# Designing a nanobody against a bacterial ribonuclease P protein

The target is the ribonuclease P protein component from an unclassified Elusimicrobiota bacterium (possibly one domain of it), and the binder is a nanobody.

Target: MKKFAFSRTARLRLKKDFEAVFAEARKTITSDLVMWHSGGDAEKKIGLMVSKKTGGAVQRNRLKRLLREAFRLSKDELKGSARLIIYPKAGCAIKNLAQARTALDTIWHKARLKK

Starting design: QVQLVESGGGLVQAGGSLRLSCAASGRSLAAFSLGWFRQAPGKEREIVGAIYWIDDSTYYADSVRGRVTISRDYAQNTVYLQMNSLKPEDTAVYYCAASGPNLDVDISKRGDYDYWGQGTQVTVSS

Structure prediction before any mutation:
Amino acid sequence: MKKFAFSRTARLRLKKDFEAVFAEARKTITSDLVMWHSGGDAEKKIGLMVSKKTGGAVQRNRLKRLLREAFRLSKDELKGSARLIIYPKAGCAIKNLAQARTALDTIWHKARLKK
Amino acid sequence: QVQLVESGGGLVQAGGSLRLSCAASGRSLAAFSLGWFRQAPGKEREIVGAIYWIDDSTYYADSVRGRVTISRDYAQNTVYLQMNSLKPEDTAVYYCAASGPNLDVDISKRGDYDYWGQGTQVTVSS
Repeated sequence: MKKFAFSRTARLRLKKDFEAVFAEARKTITSDLVMWHSGGDAEKKIGLMVSKKTGGAVQRNRLKRLLREAFRLSKDELKGSARLIIYPKAGCAIKNLAQARTALDTIWHKARLKK
Repeated sequence: QVQLVESGGGLVQAGGSLRLSCAASGRSLAAFSLGWFRQAPGKEREIVGAIYWIDDSTYYADSVRGRVTISRDYAQNTVYLQMNSLKPEDTAVYYCAASGPNLDVDISKRGDYDYWGQGTQVTVSS
């Protein structure tokens, strides 16, 4: 578990959340995103993995904020409960909130997760 | 814990083809890098081909490049190794291996794999 062994407090909780999804996950890939998802939770939840290959810390944090905001605004479009892990691919085209929402809509549609 | 079971081995004539299957149980393979390794008598276990868990990119050893294809079926929780143009030197026990979610995994290295199947024998006759 090499990458998930950073900060004990933050990484232990993030690691547990990711492991719960990965244990039963289905995976979907689009041009911009890779997504793992599993069901069985009452709440809709998102975890984000952003590679250092995506850019510097400012750029990575901005991408995380865009995807979290896009999720917050769009999650009611999802069927039932879902736990999602989203990985934006190196070279993804997401630059703003509208693009982030479109990217989520695209991968959710492909995964058949939309209402 | 994931369990891996290989099948599809057997005796085949040189120039023939064979497809190996590795069925997984216990965990979804969606978050695992997957590899096929082989071990001939008296030799060390060596990589044949592997598939990376994030983007499905693949690696193939030089000795088999162009003759093998690794693929997976998420619905069946199974990984495959298609082998074509088989040669007597391909005779070995073939092992399926899996590594959990790790962004830094080297999918070509035996030591980076946590889970292993029991193996299936492939014998290529002249």

Every structure and every binding outcome here is computed from predicted models, and nothing has been measured at the bench. Residues are numbered sequentially along each chain.

## 1. S to L at position 28

The first parent is the starting design. Its S28, in CDR1, pairs backbone to backbone with the target's A23. Its side chain hydrogen-bonds to the backbone of the target's A25 and rests against E24. The mutation puts leucine here. What is the predicted binding outcome?

Result: Impaired binding, by prediction. The model no longer places residue 28 confidently against the target. A likely reason is that leucine is bulkier and greasier than serine, a poor match for a spot beside the charged E24. The parent stays as it was.

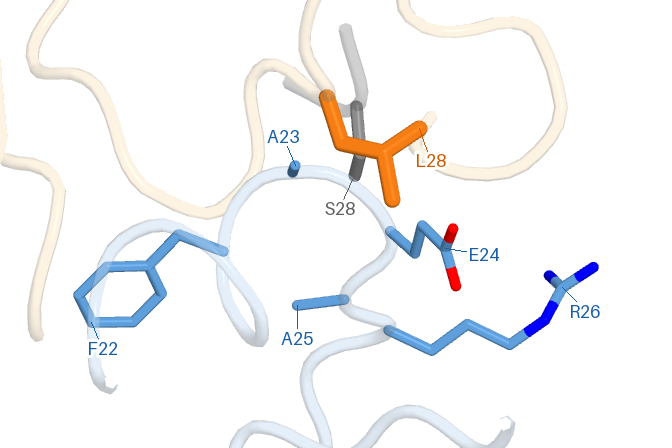
S to L at position 28, with the old side chain in gray, the new one in orange and target residues including A23, E24 and A25 in blue. These views use one predicted model apiece and draw its polar contacts as dashes; some don't hold up in repeat predictions, and the text doesn't count them.

## 2. I to D at position 54

I54 sits in CDR2 and packs against two aromatic residues of the target, W36 and Y87. The mutation replaces it with aspartate. What would you expect this to do to the predicted strength of binding, if anything?

Result: Probably weaken it. The model gives D54 no reliable position at the interface. Aspartate is charged, and it probably fits badly where a greasy side chain had been lying against aromatic rings. The parent is unchanged.

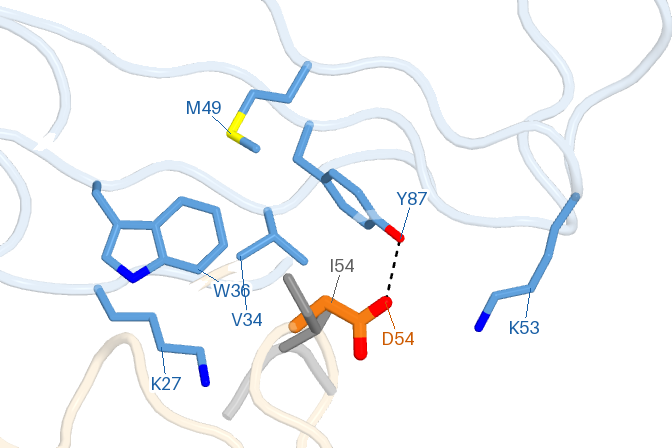
I to D at position 54, shown with target residues including W36 and Y87.

## 3. S to T at position 28

Back in CDR1, S28 still has its backbone pairing with the target's A23, its side-chain hydrogen bond to the backbone of A25 and its contact with E24. This time the replacement is threonine, which is polar like serine but slightly larger. Is the variant a predicted gain, loss or neutral?

Result: Neutral, by prediction. T28 keeps only the packing against E24, and the binder's A30 lets go of the target's A25. In exchange, the binder's I54 reaches V34 and its L103 reaches Y87. These gains may offset the losses. The parent is kept.

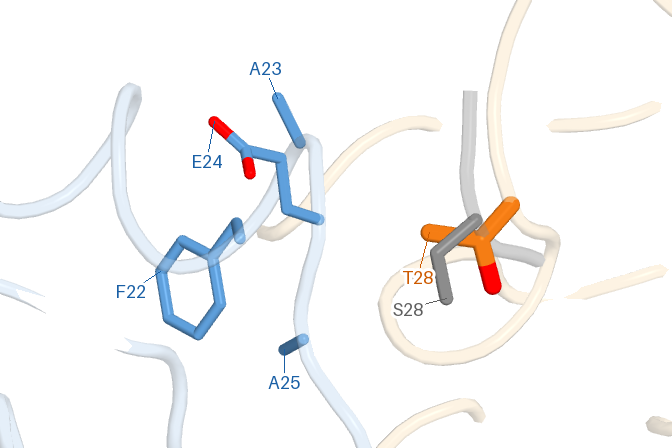
S to T at position 28, shown with target residues F22, A23, E24 and A25.

## 4. A to V at position 31, with D to R at position 104

Two mutations arrive together. A31, in CDR1, packs against the target's F22. D104, in CDR3, has no steady contact with the target in this parent. Is the double variant predicted to bind less well than the parent?

Result: Yes, the prediction is weaker binding. V31 still packs against F22, and R104 finds no steady partner. The one listed loss is the contact between the binder's A30 and the target's A25. That is thin evidence for a cause, and the two mutations cannot be separated. The parent stays.

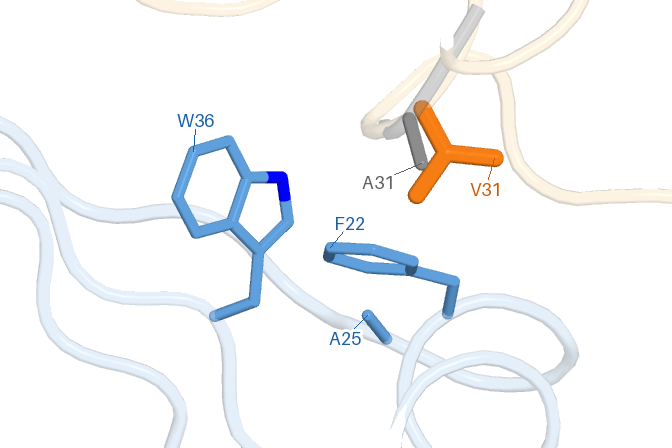
A to V at position 31, shown with target residues F22, A25 and W36.

## 5. W to M at position 53, with D to M at position 56

Both positions are in CDR2. W53 packs against the target's F22, W36 and M49, and its backbone hydrogen-bonds to K27. D56 forms a salt bridge with the same K27. Both become methionine. What does the pair do to predicted affinity?

Result: Lowers it, by a large margin. Neither methionine is placed with confidence. Methionine carries no charge, so it cannot replace the salt bridge to K27, which may be part of the cost. The variant does not show how much each mutation contributes. The parent holds.

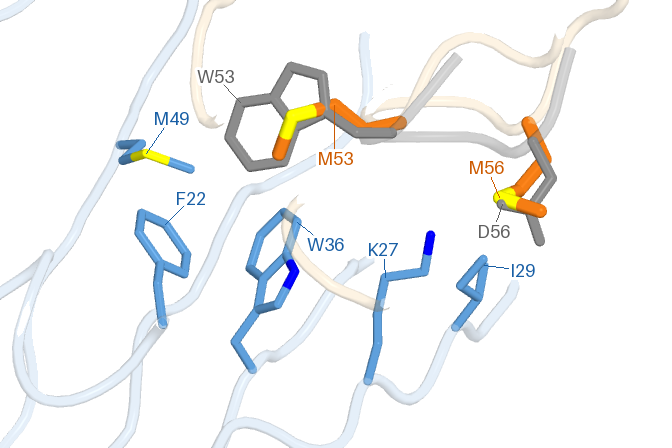
W to M at position 53 and D to M at position 56, laid onto the earlier design's pose, with target residues including F22, K27, W36 and M49.

## 6. W to L at position 53, with D to T at position 112

W53 is as before, packed against the target's F22, W36 and M49 with a backbone hydrogen bond to K27. It now becomes leucine. D112, in CDR3, has no steady target contact and becomes threonine. What is the predicted binding outcome?

Result: Improved binding, by prediction. L53 itself has only a slight contact with K27, and T112 has none that lasts. What changes is the pose. The binder's D55 now forms a salt bridge with the target's K53 and a hydrogen bond to Y87, while S57 hydrogen-bonds to K53. S28 loses its bond to A25, and A30 loses its contacts with A25 and W36. The new charge pairing probably outweighs those losses, though neither mutation can be credited alone. Both carry forward into the new parent.

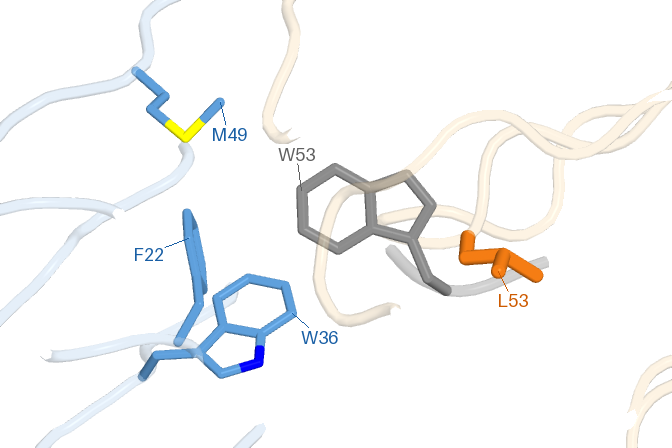
W to L at position 53, shown with target residues F22, W36 and M49.

## 7. D to K at position 104

In the new parent, D104 is engaged. Its side chain hydrogen-bonds to the target's S51 and to the backbone of K52, and it packs against both residues. The mutation swaps its negative charge for a positive one. What would you expect this to do to the predicted strength of binding, if anything?

Result: Probably weaken it, and greatly. K104 has no dependable placement in the model. Putting a lysine next to the target's own K52 probably sets like charges against each other. The parent is unchanged.

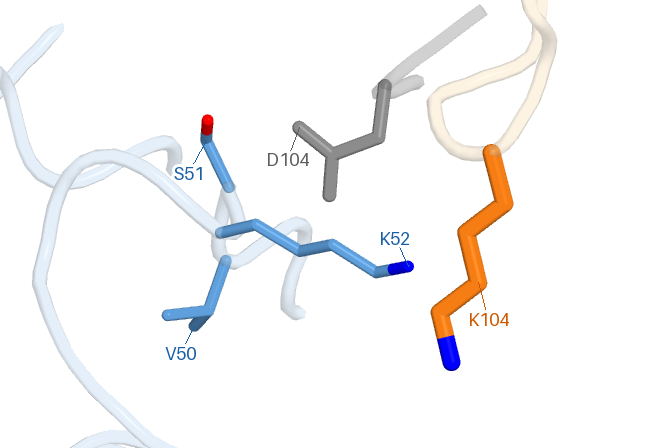
D to K at position 104, shown with target residues V50, S51 and K52.

## 8. S to N at position 28

In this parent's pose, S28 has only slight contacts with the target's F22, A23 and A25. The mutation makes it asparagine, which is also polar but larger. Is the variant a predicted gain, loss or neutral?

Result: Loss, and a large one, by prediction. N28 is not placed confidently. The parent's faint contacts do not explain so big a drop. Asparagine's extra size is one possibility. The parent remains.

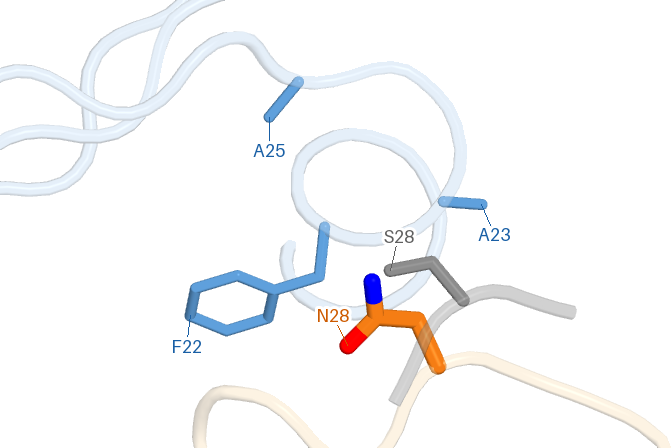
S to N at position 28, shown with target residues F22, A23 and A25.

## 9. D to E at position 104

D104 holds the target's S51 and the backbone of K52 through side-chain hydrogen bonds. Glutamate keeps the negative charge on a longer side chain. Is this variant predicted to bind less well than the parent?

Result: Yes, the prediction is much weaker binding. The model cannot settle E104 against the target. Since the charge is the same, the added length is the likely problem, which suggests that a negative charge alone does not satisfy this spot. The parent stays.

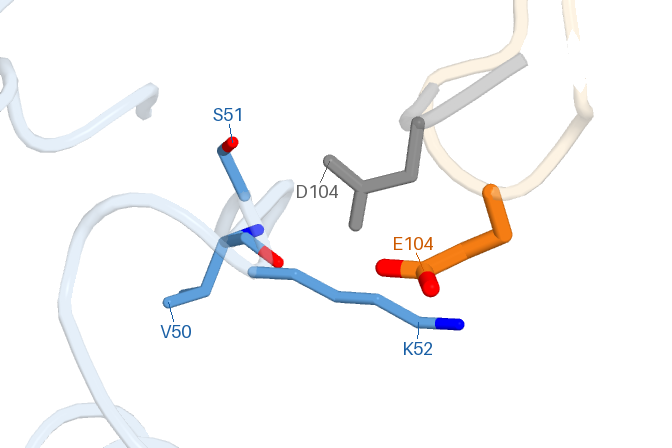
D to E at position 104, shown with target residues V50, S51 and K52.

## 10. S to T at position 28, in the current parent

This mutation has been tried before, but in the starting design. Here S28 makes only slight contacts with the target's F22, A23 and A25. What does threonine do to predicted affinity now?

Result: Lowers it, by a large margin. T28 has no confident position. The same swap was predicted neutral in the earlier pose, so its effect depends on the rest of the design. The contacts do not say why, though threonine, like asparagine, is larger than serine. The parent is kept.

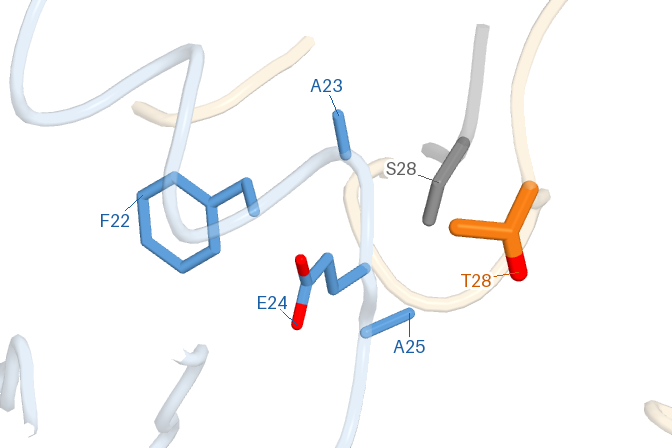
S to T at position 28 in the current parent, shown with target residues F22, A23, E24 and A25.

## 11. D to N at position 104

Asparagine is close to aspartate in size but has no charge. The D104 it replaces hydrogen-bonds to the target's S51 and to the backbone of K52, and packs against both. What is the predicted binding outcome?

Result: Impaired binding, by prediction. N104 still engages the target, with side-chain hydrogen bonds to the backbones of V50 and K52 and packing against K52. The contacts with S51 are gone, and so is the negative charge beside K52. Either loss could matter. The parent holds.

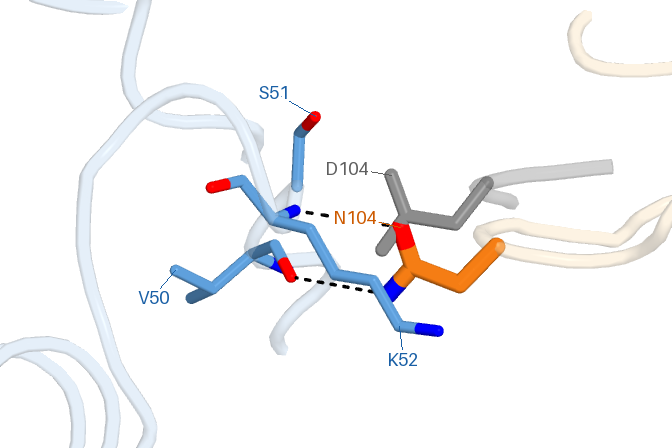
D to N at position 104, shown with target residues V50, S51 and K52.

## 12. D to L at position 104

The same aspartate, with its bonds to the target's S51 and K52, now gives way to leucine. What would you expect this to do to the predicted strength of binding, if anything?

Result: Probably weaken it, and greatly. L104 has no trustworthy placement. Leucine's side chain offers neither a charge nor a hydrogen bond, so it probably cannot stand in for what aspartate does here. The parent is unchanged.

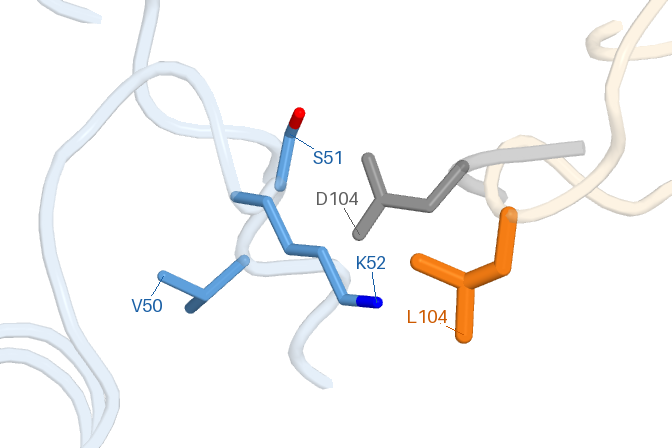
D to L at position 104, laid onto the earlier design's pose, with target residues V50, S51 and K52.

## 13. S to N at position 57, with N to S at position 102

S57, in CDR2, hydrogen-bonds to the target's K53. N102, in CDR3, has a slight contact with M49. Is the double variant a predicted gain, loss or neutral?

Result: Loss, by prediction. N57 keeps only a faint contact with K53, while S102 touches M49 as lightly as N102 did. The missing hydrogen bond to K53 is a plausible cause, but the mutations came together. The parent stays.

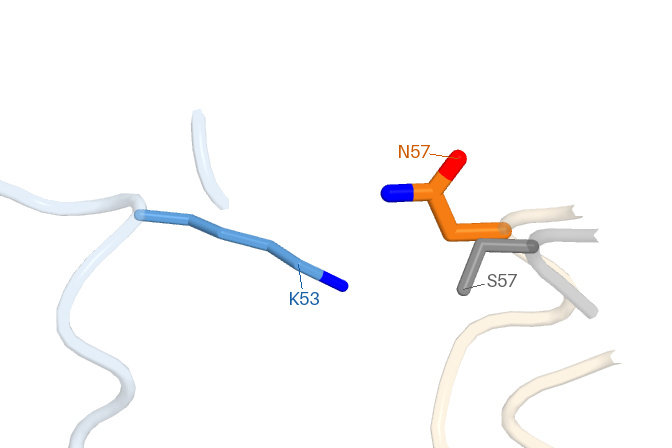
S to N at position 57, shown with target residue K53.

## 14. I to V at position 54

I54 packs against the target's W36, M49 and Y87 in this parent. Valine is also greasy, but smaller. Is this variant predicted to bind less well than the parent?

Result: No, the prediction is better binding. V54 keeps W36 and Y87, gives up M49 and gains a backbone hydrogen bond to K27. The binder's L53 also makes a backbone hydrogen bond to K27, and its Y52 packs against Y87. Valine's smaller size may let the loop settle closer to K27. V54 carries forward.

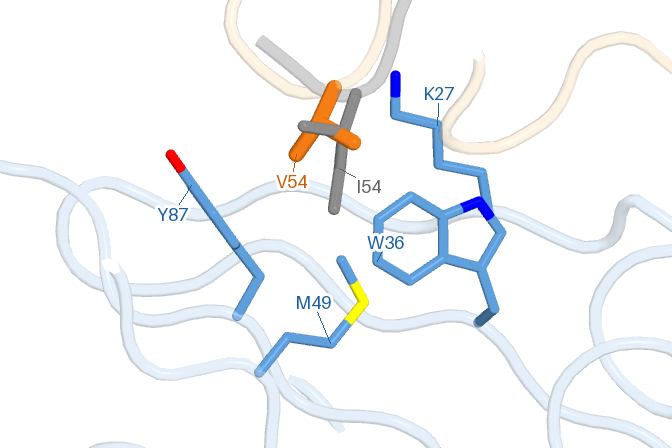
I to V at position 54, shown with target residues K27, W36, M49 and Y87.

## 15. D to N at position 55

D55, in CDR2, forms a salt bridge with the target's K53, and it both hydrogen-bonds to and packs against Y87. Asparagine removes the charge and little else. What does it do to predicted affinity?

Result: Lowers it, by a large margin. N55 keeps both contacts with Y87 but loses the salt bridge. The pose shifts, Y52 leaves Y87, and S57 loses its hydrogen bond to K53. The lost charge is the likely trigger. The parent holds.

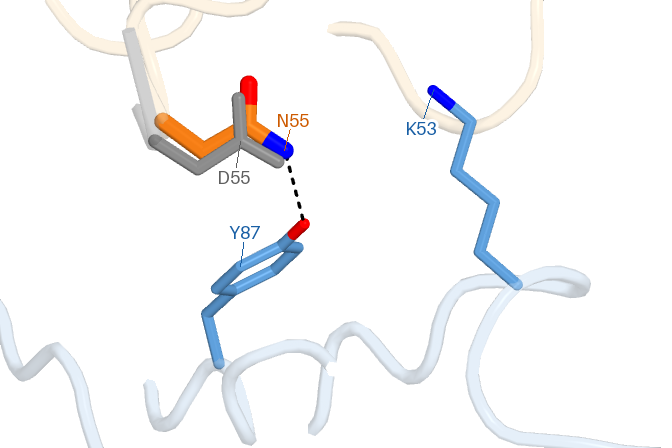
D to N at position 55, shown with target residues K53 and Y87.

## 16. D to F at position 55

The same D55, with its salt bridge to the target's K53 and its contacts with Y87, becomes phenylalanine. What is the predicted binding outcome?

Result: Severely impaired binding, by prediction. The model finds no secure position for F55. An aromatic ring might seem suited to Y87, but it cannot pair with the charge on K53. The parent is kept.

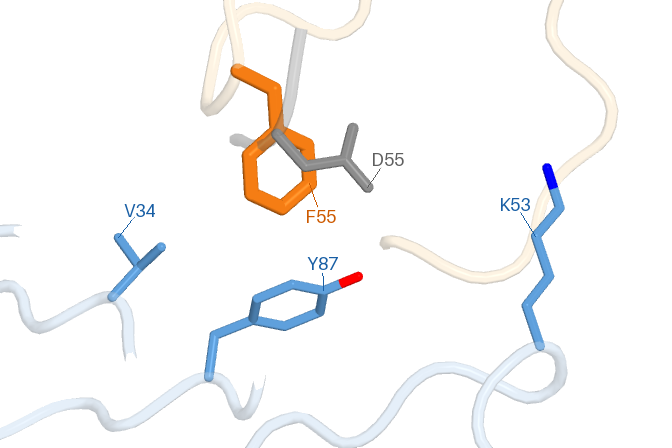
D to F at position 55, shown with target residues V34, K53 and Y87.

## 17. A to S at position 30

A30, in CDR1, packs against the target's F22. Serine is nearly as small but polar. What would you expect this to do to the predicted strength of binding, if anything?

Result: Probably strengthen it. S30 makes a backbone hydrogen bond to K27 and another hydrogen bond to W36. The binder's R72 also no longer sits close to K27, which eases a clash of like charges. Serine's polarity probably helps at this spot. S30 carries forward.

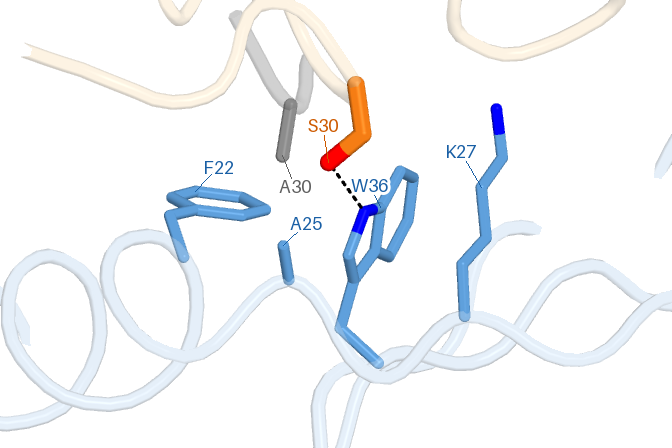
A to S at position 30, shown with target residues F22, A25, K27 and W36.

## 18. V to I at position 54, with R to L at position 110

V54 packs against the target's W36 and Y87 and makes a backbone hydrogen bond to K27. R110, in CDR3, has no steady target contact. Isoleucine and leucine replace them. Is the double variant a predicted gain, loss or neutral?

Result: Loss, and a large one, by prediction. I54 regains M49 but loses the bond to K27. S30 loses its backbone bond to K27 too, A31 leaves W36, and Y52 leaves Y87. Isoleucine's extra bulk may be involved, but R110 changed as well, so the blame stays shared. The parent stands.

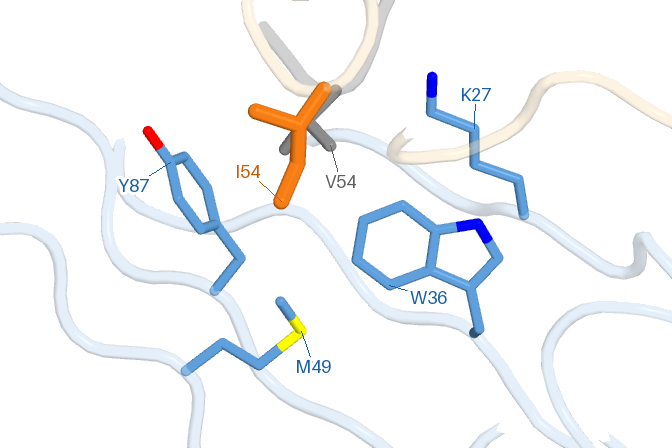
V to I at position 54, shown with target residues K27, W36, M49 and Y87.

## The final design

The overall best is the parent from the last trial. It differs from the starting design by A to S at 30, W to L at 53, I to V at 54 and D to T at 112, and it is predicted to bind far better.

Final design: QVQLVESGGGLVQAGGSLRLSCAASGRSLSAFSLGWFRQAPGKEREIVGAIYLVDDSTYYADSVRGRVTISRDYAQNTVYLQMNSLKPEDTAVYYCAASGPNLDVDISKRGTYDYWGQGTQVTVSS

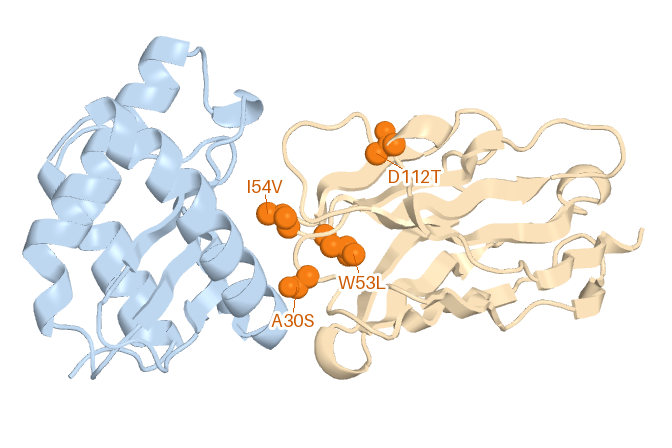
The whole final complex, with the target in pale blue, the binder in pale orange and the side chains that differ from the start as orange spheres.

## What this target wants from a binder

The predictions favor a binder that answers the target's lysines with well-placed acids and its aromatic residues with modest greasy side chains.

Two of the binder's aspartates stand out. Position 55 pairs with the target's K53, and neither asparagine nor phenylalanine replaces it. Position 104 holds S51 and K52, and in the later pose glutamate, asparagine, lysine and leucine are all predicted to be worse. Both charge and length seem to matter there.

Position 54 wants a compact greasy residue against W36 and Y87. Valine is favored over isoleucine, and aspartate fits poorly. Position 53 tolerates leucine, though that change came with another at 112.

In CDR1, position 30 favors serine, which bonds with K27 and W36. Position 28 also favors serine. Threonine was neutral in the first pose but costly in the later one, and leucine and asparagine were worse where tried. Serine at 57 looks useful for its bond to K53, but that evidence comes from a double variant.

The predictions advise against placing a positive charge beside K52, putting an acid at position 54 against W36 and Y87, or assuming that a swap tolerated in one pose will be tolerated in another.